The target is an acyl carrier protein from Sphingomonadaceae.

Target sequence: MEQSRAAILETIQGIVESVLGVPGVAMTEDTTAQDVDGWDSLTHVQIIVAIEQHYNIRFSFSEVAQLENAGSLIDAVLRHTGG

Starting minibinder: SYKEKIEEVRILLNIATRDWRRFERAVEEHGPSKKDEKELRKIEKFLDEVERNIDRLEGEEEDEEHERLLERLIELLIEAIEELIEEIEEAARQ

Predicted starting complex, target first:
Amino acid sequence: MEQSRAAILETIQGIVESVLGVPGVAMTEDTTAQDVDGWDSLTHVQIIVAIEQHYNIRFSFSEVAQLENAGSLIDAVLRHTGG
Amino acid sequence: SYKEKIEEVRILLNIATRDWRRFERAVEEHGPSKKDEKELRKIEKFLDEVERNIDRLEGEEEDEEHERLLERLIELLIEAIEELIEEIEEAARQ
């Protein structure tokens, strides 16, 4: 299965919607947690864990600490899935 | 158990906070570089987020999802402590 940035963004969007219990979260690579209702420090960790489970990967501490937006999250996924 | 994991996070958070202060002091002796300041801020932000998570989770009912979050926080805290030790050792070689 090919790992494009658009495909990863769509997957992340679905995970965010599922964790937060809200439909229709429109995300771009520039979307931050502040842009999304319900995305706080607790749900942030929930979203990270759900992404790790989806891809069967494990983000390092440095990757987690440096997340700024959906784009940086895509970057982290690509680092672990080999594209 | 859930309560044991909350306590483990608090213990690790205390250790990480003390090591963060050691890192800060170690680089202050030689004048912190831009990299040092970025590392200090990155780790501090993470420790603040962990504290907020644990304060909130302590008030929540135990469930399987919350237990997974605690396990993940424990793992991340251990990694942060390992990074802090490396930074302290590197600063000492300066």

All structures and binding effects described here are computed predictions, not measurements.

The first variant is F46N+N53T, and it is predicted to bind more weakly than its parent, the starting design. Both swaps sit on binder helix 2. Thr53 keeps the hydrogen bond that Asn53 makes to the backbone of target Ser41, and Asn46 still touches target Phe61. Over on helix 3, however, Glu79 and Glu83 lose contact with target Phe61, and Leu76 with target Val64. Removing the Phe46 ring may loosen that whole cluster, though the two swaps can't be separated. Neither is kept.

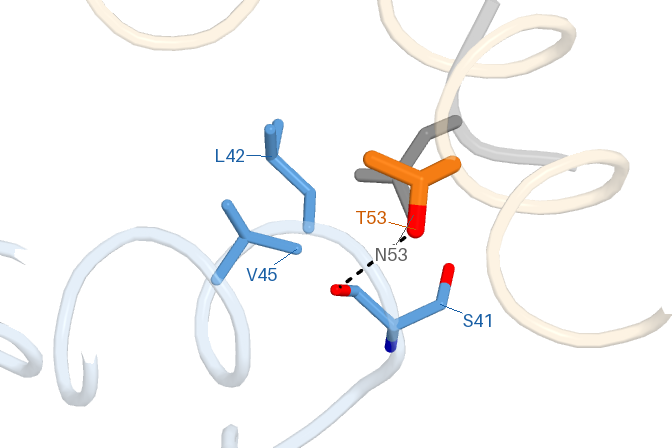
Close-up of N53T, with the old side chain in gray, the new one in orange, and target Ser41, Leu42 and Val45 in blue. Throughout, dashed lines are the polar contacts of just the one model drawn; only those that persist from model to model count as bonds in the text.

I43F+R72N is expected to weaken the complex greatly. In the parent, Ile43 on helix 2 rests against target Phe61. Arg72 on helix 3 forms a salt bridge with target Glu52, hydrogen-bonds to the backbone of target Phe59, and lies against target Val49 and Arg58. Asparagine lacks the reach and charge to do all that, and phenylalanine might crowd position 43. The variant has no reliable modelled placement on the target, so both explanations are guesses.

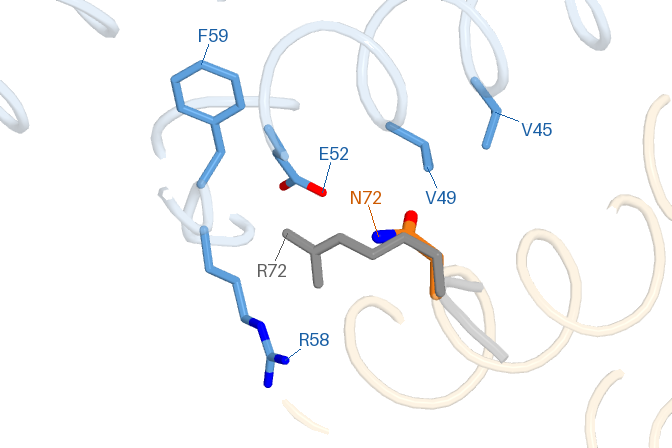
R72N beside target Val45, Val49, Glu52, Arg58 and Phe59.

Variant F46L shows a loss in predicted affinity. Leucine still contacts target Phe61, and binder Lys45 even gains a hydrogen bond to the backbone of target Leu67. Being hydrophobic is apparently not enough at position 46, where a broad aromatic ring probably fits the target's own ring better.

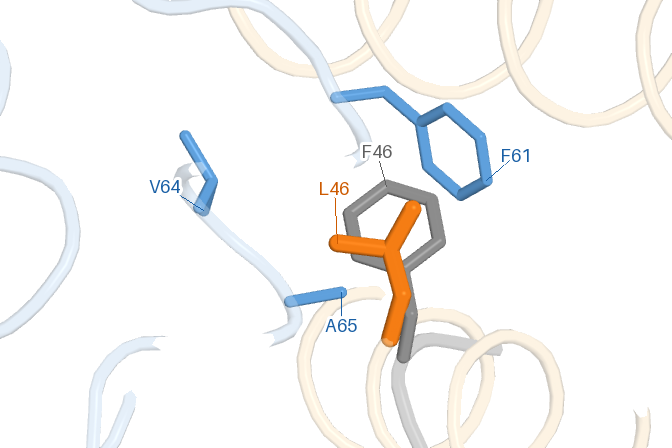
F46L with target Phe61, Val64 and Ala65.

So, E79L versus the parent: the variant is computed to bind more weakly. Glu79 on binder helix 3 both leans on target Phe61 and hydrogen-bonds to its backbone. Leucine keeps the packing but has no side-chain oxygen to accept that bond, which is the likely cost.

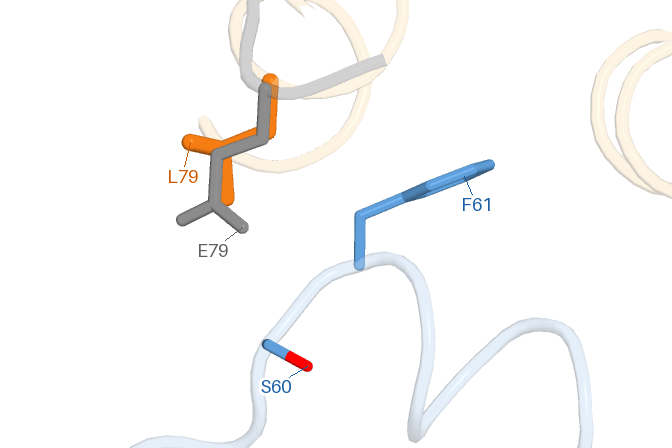
E79L next to target Ser60 and Phe61.

Next comes I43V+L76N, a binder predicted to hold the target less tightly than the parent. Binder Ile43 and Leu76 both meet target Phe61 in the parent, and Leu76 also reaches target Val64. Trimming one and making the other polar plausibly spoils the cover over this greasy patch. How the variant docks is too uncertain to describe its contacts.

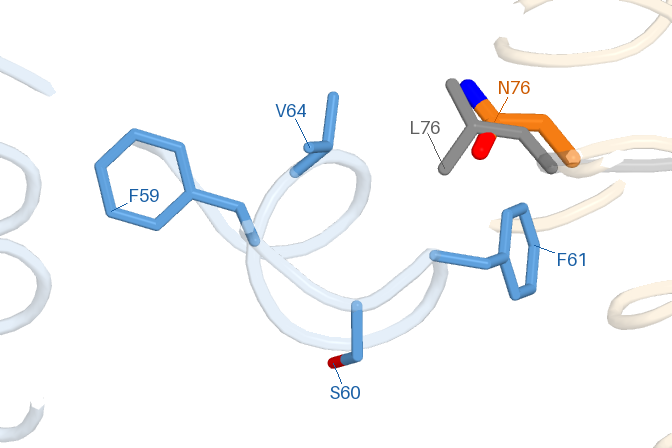
L76N among target Phe59, Ser60, Phe61 and Val64.

K42N+L69V is expected to strengthen the complex greatly, and it becomes the new parent. On helix 2, Asn42 stays against target Ala65 but gives up the hydrogen bond from Lys42 to target Ser62. On helix 3, Val69 touches target Leu42, Val45 and Gln46, just as leucine does. These contacts don't explain so large a gain. A shorter side chain at 69 might let the helices settle more comfortably, but neither swap is tested alone.

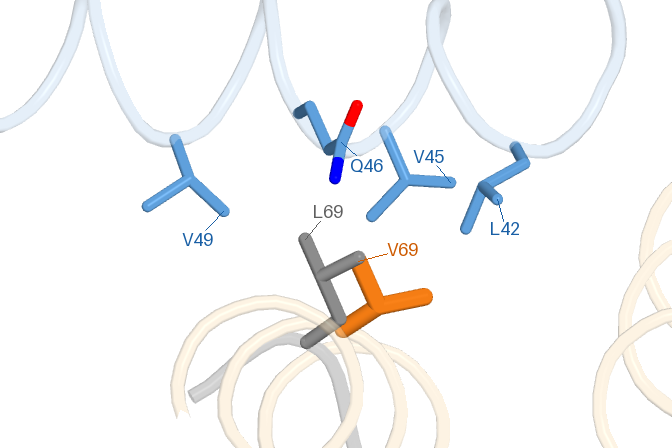
L69V facing target Leu42, Val45, Gln46 and Val49.

Variant V69A, modelled against the target, gives a large loss in affinity. Alanine retains only the contact with target Gln46, letting go of Leu42 and Val45. Nearby, binder His66 and Leu70 pick up target Gln46 and Leu42 respectively, while binder Asn53 loses its hydrogen bonds to the target backbone. Alanine seems too small to fill the space, so the interface shifts around it. Val69 stays.

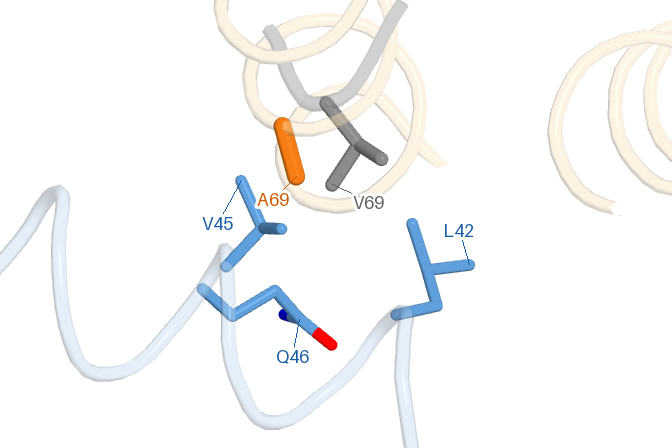
V69A with target Leu42, Val45 and Gln46.

Set N53A against the parent, and the variant is predicted to bind tighter. Asn53 hydrogen-bonds to the backbone of target Ser41 and Leu42, whereas alanine simply rests on Ser41. Elsewhere, binder Phe46 gains contact with target Val64, and binder Leu73 with target Val45. Interface hydrogen bonds must repay the cost of shedding water, so closer packing may be worth more here, and alanine also suits a helix. The swap is carried forward.

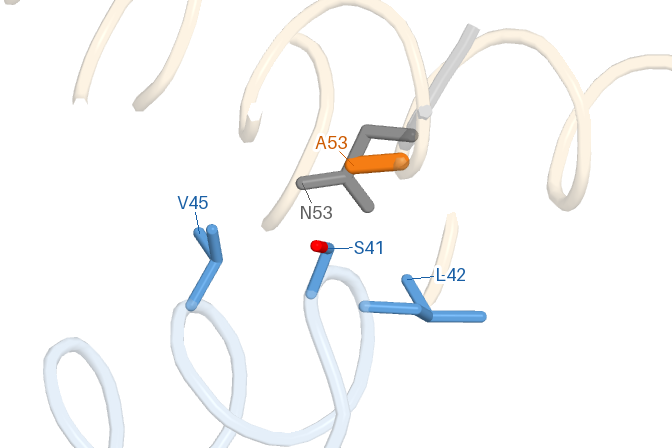
N53A beside target Ser41, Leu42 and Val45.

With F46S+E75L, the binder is computed to bind more weakly than the updated parent. Ser46 touches target Phe61 and Ala65 but misses Val64, which the ring reaches. On helix 3, Glu75 forms a salt bridge with target Arg58, while leucine only grazes it. Either the lost ring or the lost charge pair could be responsible.

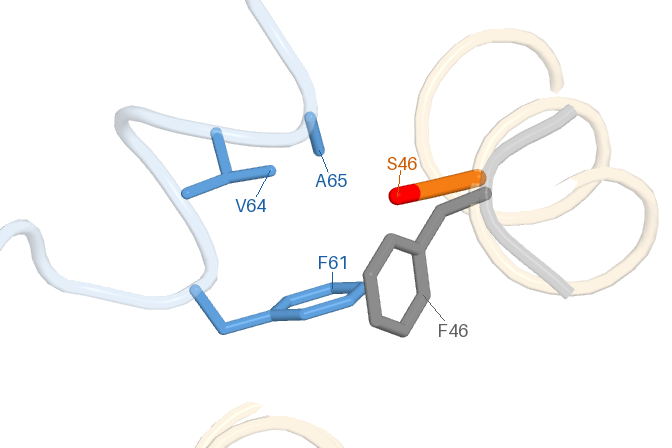
F46S near target Phe61, Val64 and Ala65.

E49Q+R72A is expected to weaken the complex. Position 49 on helix 2 only brushes target Ser41 and His44 with either side chain, so suspicion falls on position 72. Ala72 hardly reaches target Val45 and Val49, and it gives up both the salt bridge to target Glu52 and the hydrogen bond to target Phe59. Binder Asn42 also slips off target Ala65.

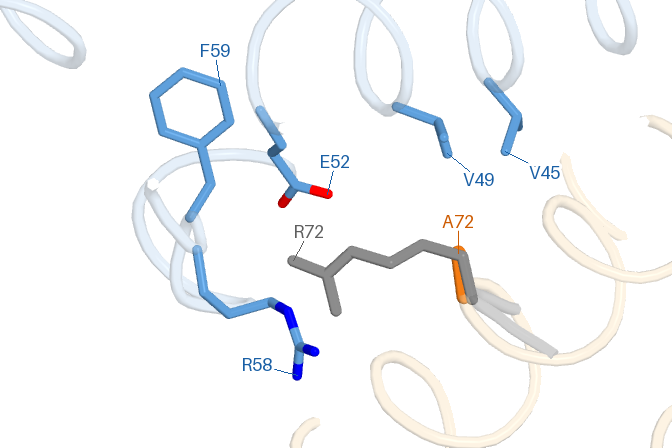
R72A with target Val45, Val49, Glu52, Arg58 and Phe59.

For variant A80M+E83S, the prediction is a loss in affinity. Both helix 3 positions touch target Phe61 before and after, and the only contact to disappear is between binder Asn42 and target Ala65. That leaves the cause unclear: methionine could be too bulky at 80, or serine too small at 83.

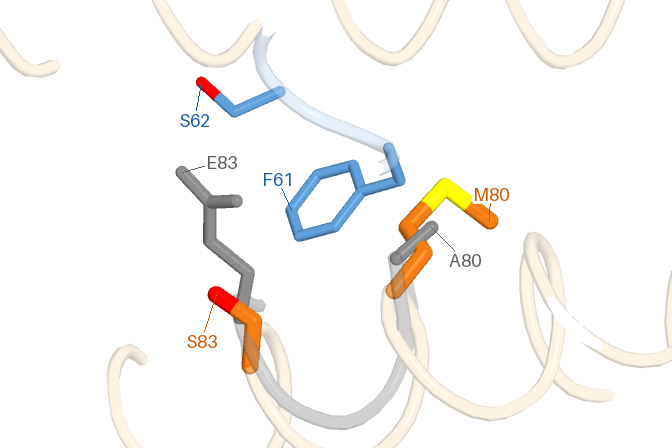
A80M and E83S next to target Phe61 and Ser62.

Now F46I+A53V versus the parent: the variant is predicted to bind far more weakly. Ile46 keeps target Phe61 and Val64 and adds Ala65, while Val53 keeps target Ser41 and adds Leu42. Binder Lys45 and Glu49 gain contacts too, so the contacts alone don't account for the drop. Both new residues are beta-branched, and they may fit awkwardly at these sites or make helix 2 less stable.

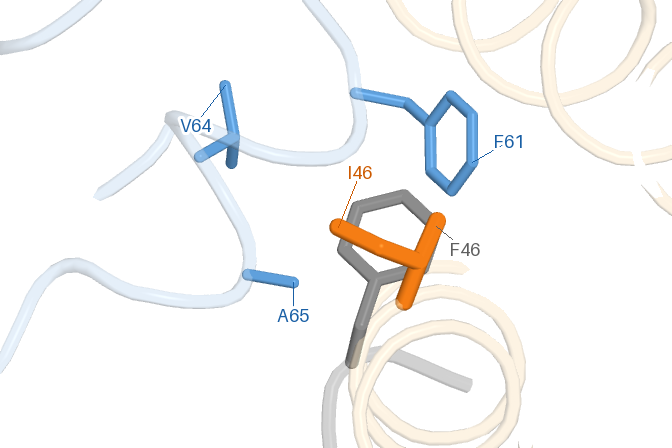
F46I against target Phe61, Val64 and Ala65.

Take E65N+V69W next. This binder is computed to bind much more weakly than the parent. Glu65 on helix 3 only skims target Gln46, and Asn65 makes no lasting contact. Trp69 touches target Gln46 and Val49 but abandons Leu42 and Val45, and binder Leu76 comes away from target Val64. The likeliest reading is that tryptophan is too big for valine's spot and props the surfaces apart.

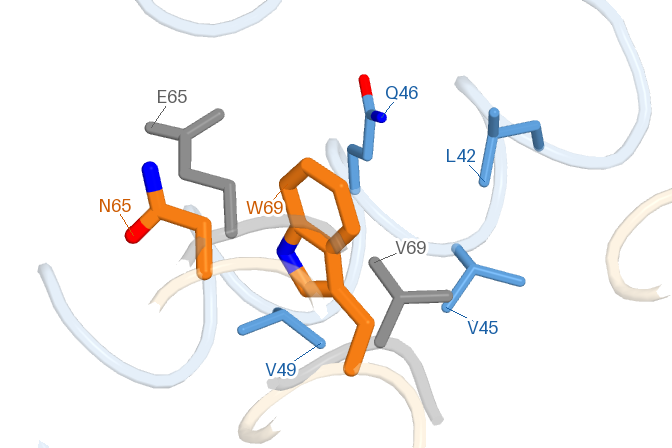
E65N and V69W with target Leu42, Val45, Gln46 and Val49.

F46M+R72E is expected to weaken the complex severely. No trustworthy bound arrangement emerges, so any explanation rests on the parent's contacts. Glu72 would face target Glu52 with a like charge, turning attraction into repulsion, and Met46 removes the ring that sits on target Phe61 and Val64. Both may contribute.

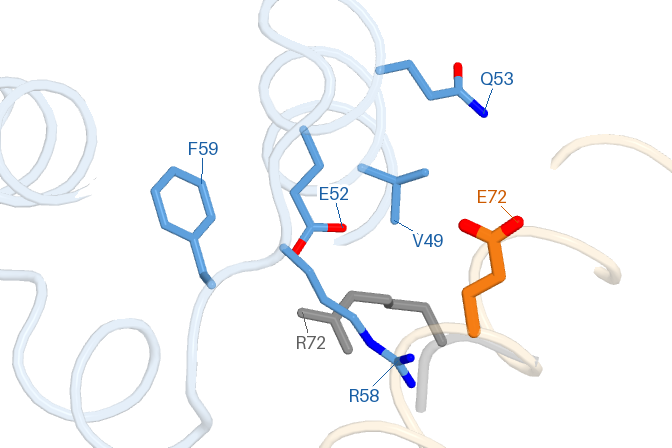
R72E among target Val49, Glu52, Gln53, Arg58 and Phe59.

Variant R56Q+E83F brings a gain in predicted affinity and takes over as the parent. On helix 2, Gln56 replaces arginine's salt bridge to target Asp40 with a hydrogen bond, stays against target Leu42, and adds a hydrogen bond to that residue's backbone. On helix 3, Phe83 offers target Phe61 an aromatic neighbour in place of a charged one. Either change could outweigh the packing lost between binder Arg72 and target Glu52, so the credit belongs to the pair.

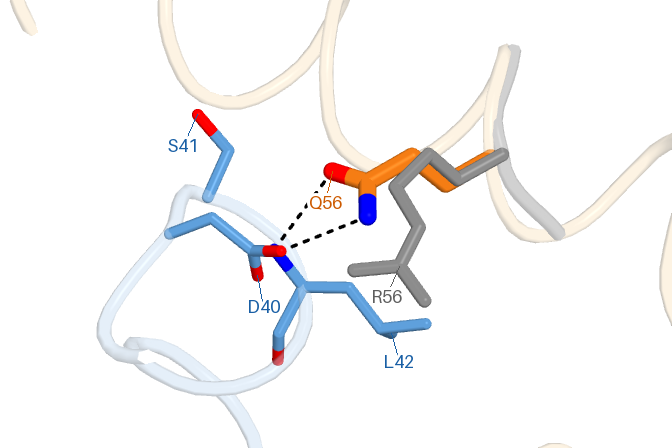
R56Q beside target Asp40, Ser41 and Leu42.

So, K45R+E75R versus the parent: they are predicted to bind about equally, and the parent stays. Lys45 on helix 2 has no stable contact, and Arg45 only just reaches target Ala65 and Leu67. Arg75 trades the salt bridge with target Arg58 for packing against it, despite the like charges. That bridge may be worth little, or the new contacts may make up for it.

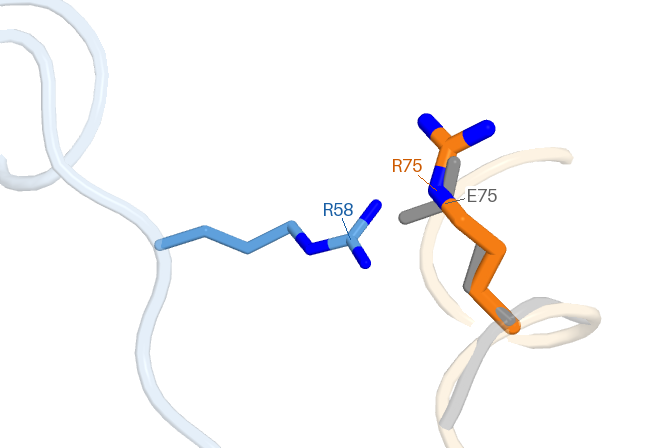
E75R next to target Arg58.

The best design overall is K42N+N53A+R56Q+L69V+E83F. It is predicted to bind far better than the starting design, and its interface is modelled with confidence.

Final sequence: SYKEKIEEVRILLNIATRDWRRFERAVEEHGPSKKDEKELRNIEKFLDEVERAIDQLEGEEEDEEHERVLERLIELLIEAIEFLIEEIEEAARQ

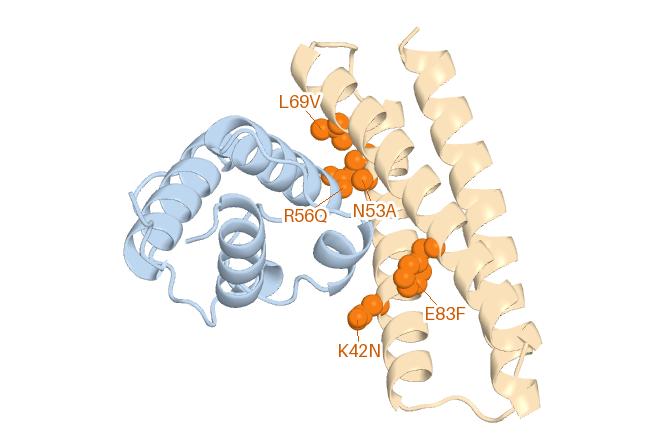
The whole final complex, with the target in pale blue, the binder in pale orange, and side chains that differ from the start as orange spheres.

For this target, the predictions favor a largely hydrophobic cradle around its Phe61, built from binder Ile43, Phe46, Leu76, Ala80 and Phe83, with Glu79 hydrogen-bonding to the target backbone. Phe46 and Glu79 each do better than leucine in a direct comparison, and every variant without the ring at 46 fares worse. Along the target's stretch from Asp40 to Gln46, they favor a small alanine at binder position 53 and a mid-sized valine at 69, supported by Leu57 and Leu73. Binder Arg52 and Gln56 supply hydrogen bonds there. Bear in mind that Val69 arrives together with Asn42, and Gln56 with Phe83, so those gains belong to pairs.

Among the charged positions, the predictions favor binder Arg72 reaching target Glu52 and the Phe59 backbone. Every variant that replaces it does worse, although each also carries a second swap. The charge at binder position 75 looks more negotiable. What the predictions advise against is a tiny or very bulky residue at 69, a short or acidic one at 72, and probably a polar one at 76. They also give little reason to chase extra contacts at the expense of fit.